# Fitting a nanobody to a sulfur carrier protein

How can a binder grip a surface on which greasy side chains lie among charges and exposed backbone? Covering hydrophobic groups releases ordered water, but every polar group buried alongside them needs a new partner. This was the problem posed by a site of strands and loops on the molybdopterin synthase sulfur carrier subunit from Nitrososphaerota. All structures and binding effects described here were computed, and none was measured.

Target sequence: MNQIKFFGNICNHNDKNNFSVDLANLSINQMLEILNTEYNVEQSILDKNNILIAINNVEISVLNNHDTIINSGDEISIISISHGG

Starting nanobody: QVQLVESGGGLVQAGGSLRLSCAASGSTSSIQVMGWYRQAPGKQRELVAVIFGGGTTHYADSVEGRSTISSDNAKNTVYLQLSSLKPEDTAVYYCNALADDDDDPDVTYDYWGQGTQVTVSS

Folding the sequences together gives this model.
């Protein structure tokens, strides 16, 4: 089971900033697909030019970028590059 | 709860440098990410730099090579060193902390300071 945490007013799903979801052995690309299709997060919000992604506080650019594989228990942070507020 | 207080802003000539500070207080152990955003008049608030709990950093393209974010965990303080400043860096700079709720770790909050003005004259 994995925690996905949204920062910067990206998501307002069920009035929470995070989701509990099983992403073990999936890539970051597959995670983004699940967020769009299963959790109704707009694809424009998930655009790589709009967000930063970290796994256990390590940005994916120092890992394998969007091909990085998620392990069970990993915490994923999704951070907006720009805030409307 | 987390409170953030920024300092270090001011008026500086183009090419100059400033160091911004953000002191965190309150439930600081729940903070996972700290960063700096800025907002110029009429624009959206944009990321400048972020530092993750493990020490990795990220910089916006507009300030990469001209800024350094660092932390002093003993003082719960994050710094943003800005150099080679340009008039387009003029903005209110906001400290941000991303923290878990004290009672429910499945809930996170964005905390913001009041901002510190940076004005870069030509």
């Amino acid at each position: 089971m994995n925690q996905i945490k949204f920062f910067g007013n990206i998501c307002n799903h069920n009035d929470k900033n995070n989701f509990s979801v099983d992403l073990a052995n999936l890539s970051i690309n597959q995670m983004l697909e699940i967020l769009n299709t299963e959790y109704n997060v707009e694809q424009s919000i998930l655009d790589k030019n709009n967000i930063l992604i970290a796994i256990n506080n390590v940005e994916i650019s120092v890992l394998n970028n969007h091909d990085t594989i998620i392990n069970s228990g990993d915490e994923i942070s999704i951070i907006s590059i720009s805030h409307g507020g | 709860q987390v409170q953030l207080v920024e300092s270090g802003g001011g008026l500086v000539q183009a090419g100059g440098s400033l160091r911004l500070s953000c002191a965190a207080s309150g439930s600081t152990s729940s903070i996972q990410v700290m960063g700096w955003y800025r907002q110029a008049p009429g624009k959206q608030r944009e990321l400048v730099a972020v530092i993750f709990g493990g020490g990795t950093t990220h910089y916006a393209d507009s300030v990469e090579g001209r800024s350094t974010i660092s932390s002093d965990n003993a003082k719960n303080t994050v710094y943003l060193q800005l150099s080679s400043l340009k008039p387009e860096d003029t903005a209110v700079y906001y400290c941000n902390a991303l923290a878990d709720d004290d009672d429910d770790p499945d809930v996170t909050y964005d905390y913001w300071g009041q901002g510190t003005q940076v004005t870069v004259s030509s």

Numbering is sequential along each chain and follows no antibody scheme. Each mutant was built from, and compared with, the best design so far, called the parent.

In the starting model, the binder's framework met the target's Leu52, Ser80, Ile81 and His83. Its CDR2 loop covered the target's Ala54, Asn57, Glu59 and Ile79, while CDR3 reached Lys5, Phe7, Gly8, Asn17 and Asn18.

## p.Gly54Arg and p.Leu98Val

The mutant combining p.Gly54Arg and p.Leu98Val came out behind in the prediction. In the parent, Gly54 of CDR2 grazed the target's Asn57, and Leu98 of CDR3 packed against the target's Phe7. The mutant could not be placed reliably. Arginine's bulk or valine's shorter reach might have been responsible, but the pair could not separate them.

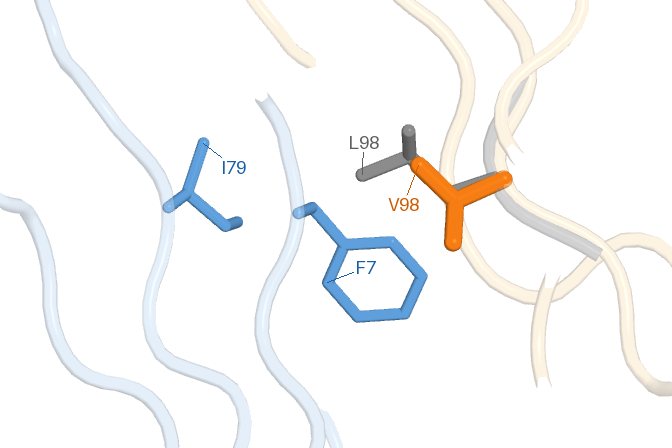
The p.Leu98Val mutation overlaid on the parent's pose near Phe7 and Ile79, with the old side chain gray, the new one orange and target residues blue. Throughout, dashed lines are the polar contacts of just the one model drawn; the discussion ignores those that don't recur across predictions.

## p.Gln32Asn and p.Ala99Gly

Together, p.Gln32Asn and p.Ala99Gly left predicted affinity essentially unchanged. Shortening residue 32 in CDR1 removed a faint contact with the target's Lys5 but kept one with Asn57. Residue 99 brushed the target's Phe7 either way. Elsewhere, binder Thr56 gained packing on the target's Val62 while framework hydrogen bonds to Ser80 and Ile81 disappeared. The parent was retained.

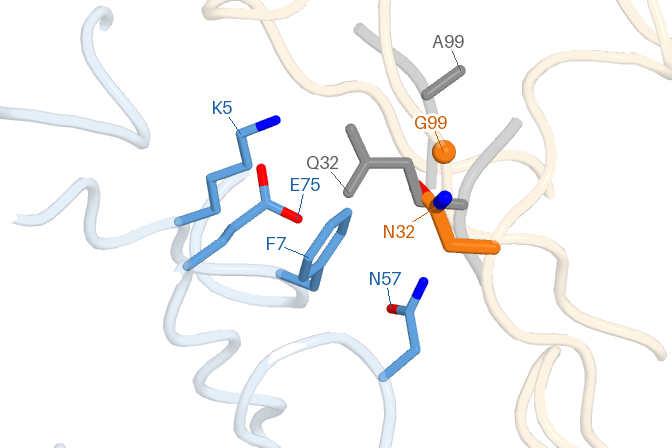
The p.Gln32Asn and p.Ala99Gly mutations with target Lys5, Phe7, Asn57 and Glu75.

## p.Phe52Ser and p.Asp110Gly

With p.Phe52Ser and p.Asp110Gly, the nanobody was predicted to bind worse. Phe52 of CDR2 had covered the target's Ala54, Asn57 and Ile79, and Asp110 of CDR3 had hydrogen-bonded to the backbone of the target's Gly8. No dependable complex emerged. Each mutation removed a contacting group, so either could have mattered.

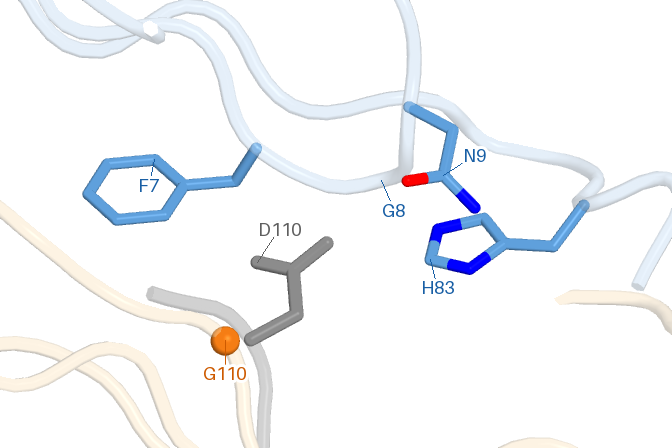
The p.Asp110Gly mutation overlaid on the parent's pose near target Phe7, Gly8, Asn9 and His83.

## p.Phe52Gln

On its own, p.Phe52Gln was computed to be unfavorable, and the binding geometry was again uncertain. A flexible, polar amide probably could not replace the flat ring that had shielded the target's Ala54 and Ile79 from water.

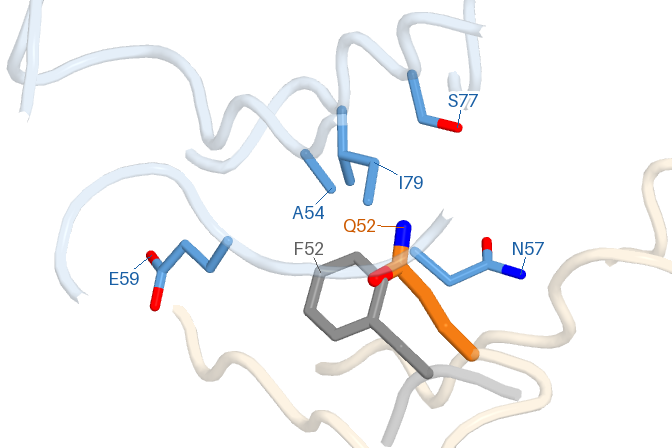
The p.Phe52Gln mutation with target Ala54, Asn57, Glu59, Ser77 and Ile79.

## p.Leu98Ile

Predicted affinity decreased with p.Leu98Ile, and the mutant had no well-defined placement. Isoleucine matches leucine in volume but branches at the beta carbon, next to the backbone. Packing against the target's Phe7 therefore seemed to depend on shape as well as hydrophobicity.

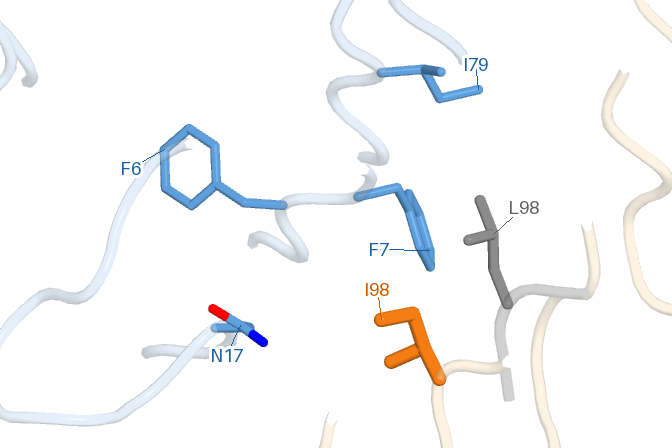
The p.Leu98Ile mutation with target Phe6, Phe7, Asn17 and Ile79.

## p.Val107Tyr

The CDR3 mutation p.Val107Tyr was predicted to boost binding greatly. Valine had only skimmed the target's Asn18, whereas tyrosine packed against Lys16, whose methylene chain offers a good resting surface for a ring. Neighboring binder Asp106 gained backbone-to-backbone hydrogen bonds with the target's Asn17 and Asn18, and binder Val50 packed on the target's Leu52.

Framework hydrogen bonds to the target's Ser80, Ile81 and His83 were lost, but better anchoring of CDR3 apparently outweighed them. This mutant became the parent.

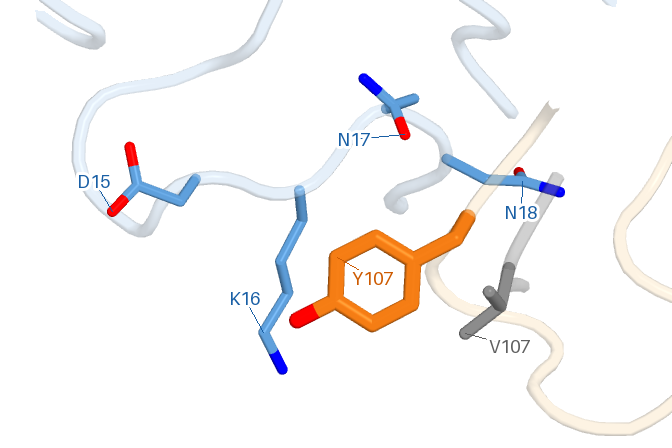
The p.Val107Tyr mutation with target Asp15, Lys16, Asn17 and Asn18.

## p.Ser29Asp and p.Gln32Lys

Pairing p.Ser29Asp with p.Gln32Lys put the mutant far behind in the prediction. Ser29 had made no lasting contact, while Gln32 packed on the target's Phe7 in this parent. Both mutations added charge to CDR1, but without a trustworthy model of the complex, the cause remained unclear.

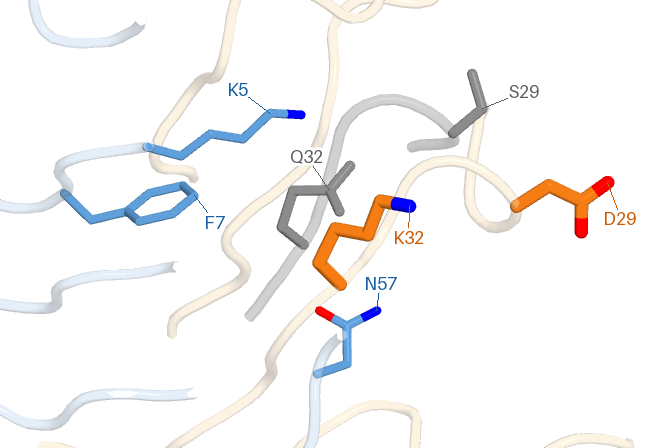
The p.Ser29Asp and p.Gln32Lys mutations with target Lys5, Phe7 and Asn57.

## p.Gln32Lys and p.Asp110Glu

The combination of p.Gln32Lys and p.Asp110Glu was predicted to diminish binding. Lys32 preserved the packing on the target's Phe7. The longer Glu110 gave up the hydrogen bond to the target's Gly8 backbone, instead packing on Gly8 and bonding to His83. Binder Thr108 also gained a hydrogen bond to the target's Asn17. The exchange at position 110 may have been costly, although it was not tested alone.

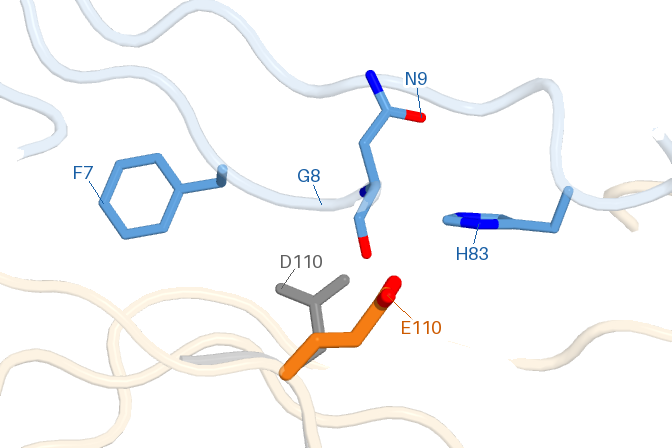
The p.Asp110Glu mutation with target Phe7, Gly8, Asn9 and His83.

## p.Gly53Pro and p.Tyr107Ser

The mutant carrying p.Gly53Pro and p.Tyr107Ser was predicted to bind worse. Residue 53 stayed at the fringe of the target's Asn57, and Ser107 still packed on the target's Lys16, adding a hydrogen bond. However, the nanobody shifted, gaining contacts with the target's Gly8 and Ser80 but losing some packing on Ile79 and Leu52. Either proline's rigidity or the missing ring could have moved it.

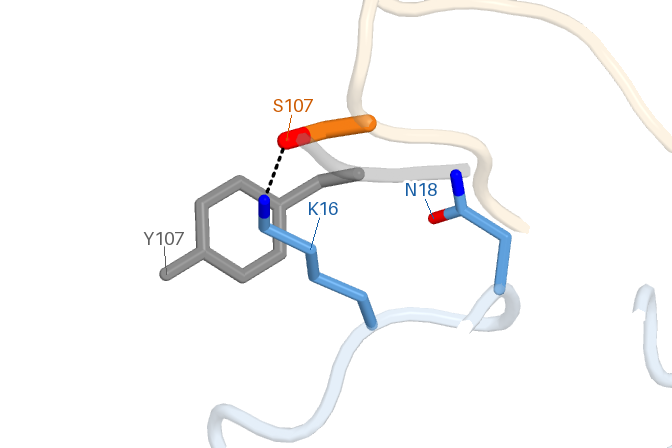
The p.Tyr107Ser mutation near target Lys16 and Asn18, with the parent overlaid on the new pose.

## p.Tyr109Ala

Predicted affinity increased with p.Tyr109Ala. Tyrosine had made no persistent target contact, and alanine merely brushed the target's Phe7. Adjacent Thr108 gained a hydrogen bond to the target's Asn17, while binder Gln32 and Thr56 lost packing on Phe7 and Val58, respectively. The benefit was probably indirect, with the smaller residue letting CDR3 settle. This mutant became the parent.

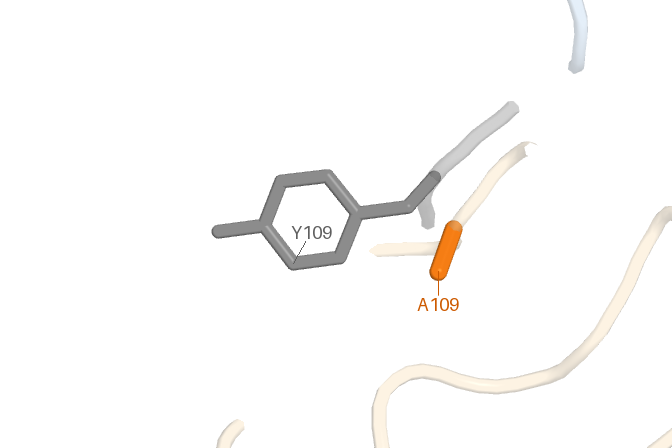
The p.Tyr109Ala mutation, with no target residue near enough to be drawn.

## p.Leu98Val

Alone in this parent, p.Leu98Val was computed to be strongly unfavorable. Leu98 had spanned the target's Phe7 and Ile79, and the mutant yielded no convincing complex. Valine, shorter and beta-branched, presumably filled that space poorly.

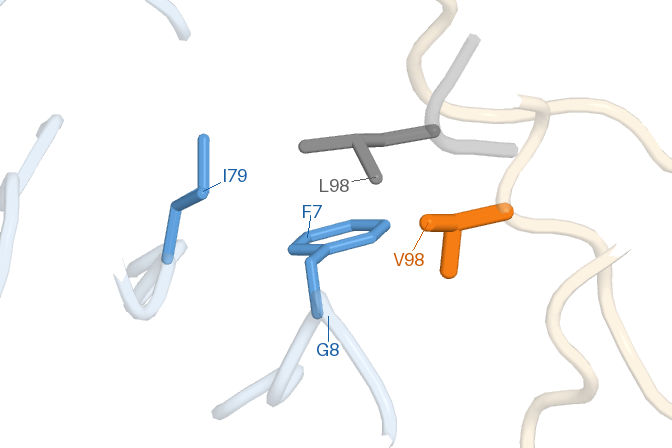
The p.Leu98Val mutation with target Phe7, Gly8 and Ile79.

## p.Asp106Ile

The p.Asp106Ile mutant came out behind in the prediction. Asp106 had packed on the target's Lys16, formed a salt bridge with it, and paired its backbone with those of Asn17 and Asn18. Isoleucine made only glancing contact with these residues. Losing the charge may have loosened the whole segment, and a new hydrogen bond from binder Thr56 to the target's Glu59 backbone did not compensate.

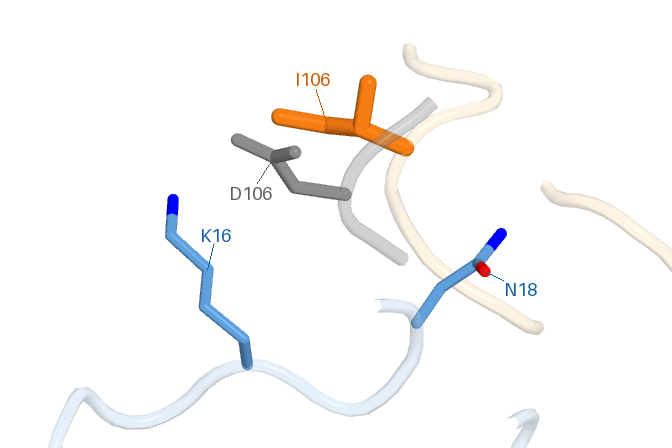
The p.Asp106Ile mutation with target Lys16 and Asn18.

## p.Gln32Lys and p.Ala99Ser

Introduced together, p.Gln32Lys and p.Ala99Ser were predicted to boost binding. Gln32 had only lightly touched its target neighbors. Lys32 packed on the target's Phe7 and formed a salt bridge with Glu75, despite lying near the like-charged Lys5. Ser99 grazed Phe7 as alanine had. Binder Thr56 gained contacts with the target's Val58 and Glu59, and binder Thr108 with Asn18.

The salt bridge is a plausible contributor, but Lys32 had also appeared in mutants that fell behind, with other partners and an earlier parent. Neither mutation could be credited alone, and both passed into the new parent.

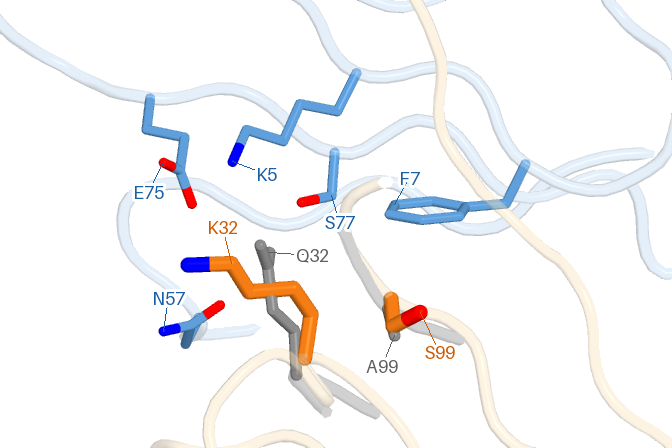
The p.Gln32Lys and p.Ala99Ser mutations with target Lys5, Phe7, Asn57, Glu75 and Ser77.

## p.Leu98Ile

In this background, p.Leu98Ile sharply decreased predicted affinity. Isoleucine still packed on the target's Phe7 and Ile79, but binder Lys32 lost its hold on Phe7. Those contacts hardly explained so large a drop, though beta branching may have disturbed the local fit.

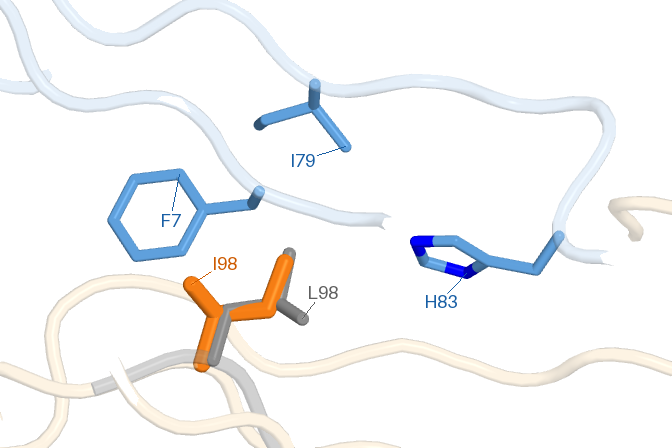
The p.Leu98Ile mutation with target Phe7, Ile79 and His83.

## p.Leu98Val

Made in the same parent, p.Leu98Val was predicted to bind far worse. Valine kept the target's Phe7 but no longer packed on Ile79, and framework Tyr37 lost packing on the target's His83. Together with the isoleucine results, this suggested that both leucine's reach and its branching pattern mattered.

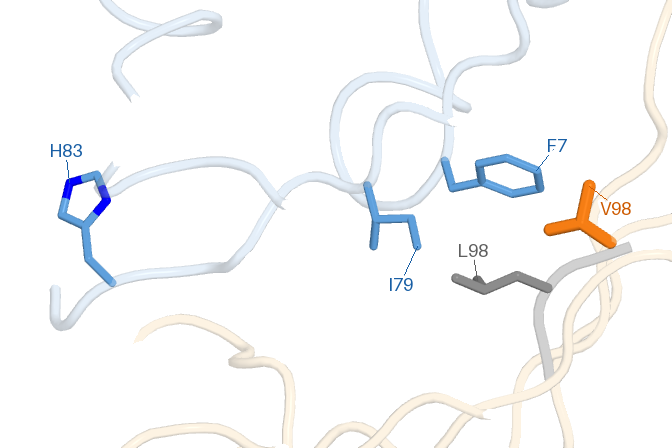
The p.Leu98Val mutation with target Phe7, Ile79 and His83.

## p.Thr108Pro

The p.Thr108Pro mutation was computed to be highly unfavorable. Thr108 had packed on the target's Phe7, Asn17 and Asn18, hydrogen-bonding to the Phe6 backbone and, through both backbone and side chain, to Asn17. Proline has neither a hydroxyl nor a backbone NH, and it kept only the packing on Phe7 and Asn17. Binder Asp100 also came near the target's like-charged Glu75.

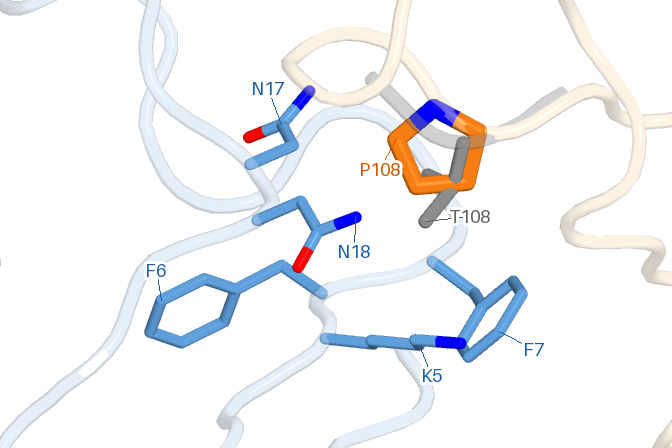
The p.Thr108Pro mutation with target Lys5, Phe6, Phe7, Asn17 and Asn18.

## p.Thr108Arg

With p.Thr108Arg, the mutant fell far behind in the prediction and had no credible bound arrangement. Arginine can donate hydrogen bonds, but it was probably too long for threonine's niche between the target's Phe6, Phe7 and Asn17. Its charge may also have been unwelcome near the target's Lys5.

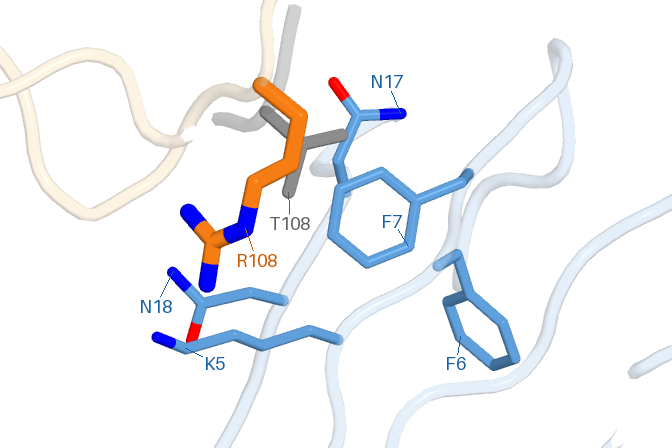
The p.Thr108Arg mutation with target Lys5, Phe6, Phe7, Asn17 and Asn18.

## p.Asp102Glu

Predicted binding was about the same with p.Asp102Glu. Neither side chain made sustained contact with the target, so an extra methylene at constant charge had little to alter. The parent was kept.

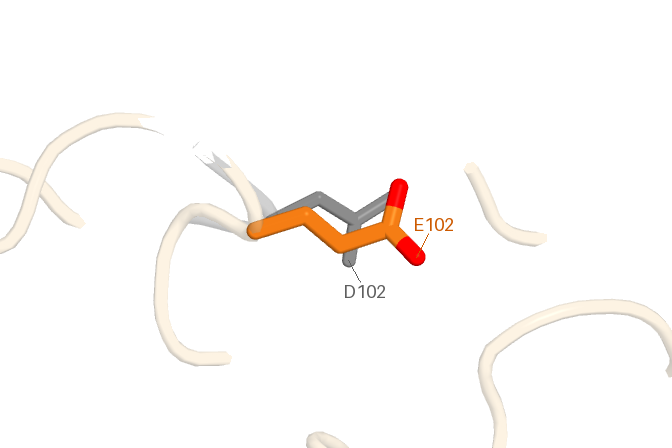
The p.Asp102Glu mutation, with no target residue within drawing range.

## The resulting design and the target's preferences

The best design carried p.Gln32Lys, p.Ala99Ser, p.Val107Tyr and p.Tyr109Ala. It was predicted to bind far better than the starting nanobody, with a confidently modelled interface.

Final nanobody: QVQLVESGGGLVQAGGSLRLSCAASGSTSSIKVMGWYRQAPGKQRELVAVIFGGGTTHYADSVEGRSTISSDNAKNTVYLQLSSLKPEDTAVYYCNALSDDDDDPDYTADYWGQGTQVTVSS

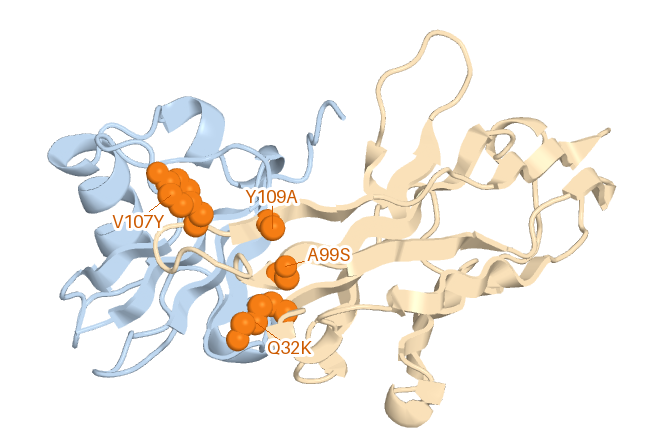
The final complex, with the target pale blue, the binder pale orange and side chains that differ from the start as orange spheres.

The predictions favored a closely shaped hydrophobic center, with binder Leu98 across the target's Phe7 and Ile79, and binder Phe52 over Ala54 and Ile79. Along the target's loop from Lys16 to Asn18, they favored an acid at binder position 106, an aromatic ring at 107 and a compact hydrogen-bonding threonine at 108, followed by a small residue at 109.

Around this center, the favored model paired binder Lys32 with target Glu75, binder Asp100 with target Lys5, and binder Asp110 with the target's Gly8 backbone. Binder His58 held the target's Glu59, and framework Tyr37, Leu47 and Trp112 covered the target's Ile81 and His83. None of these positions was tested by a single mutation.

The predictions argued against beta-branched residues at binder position 98, small or polar replacements for Phe52, a hydrophobic substitute for Asp106, and proline or arginine at 108.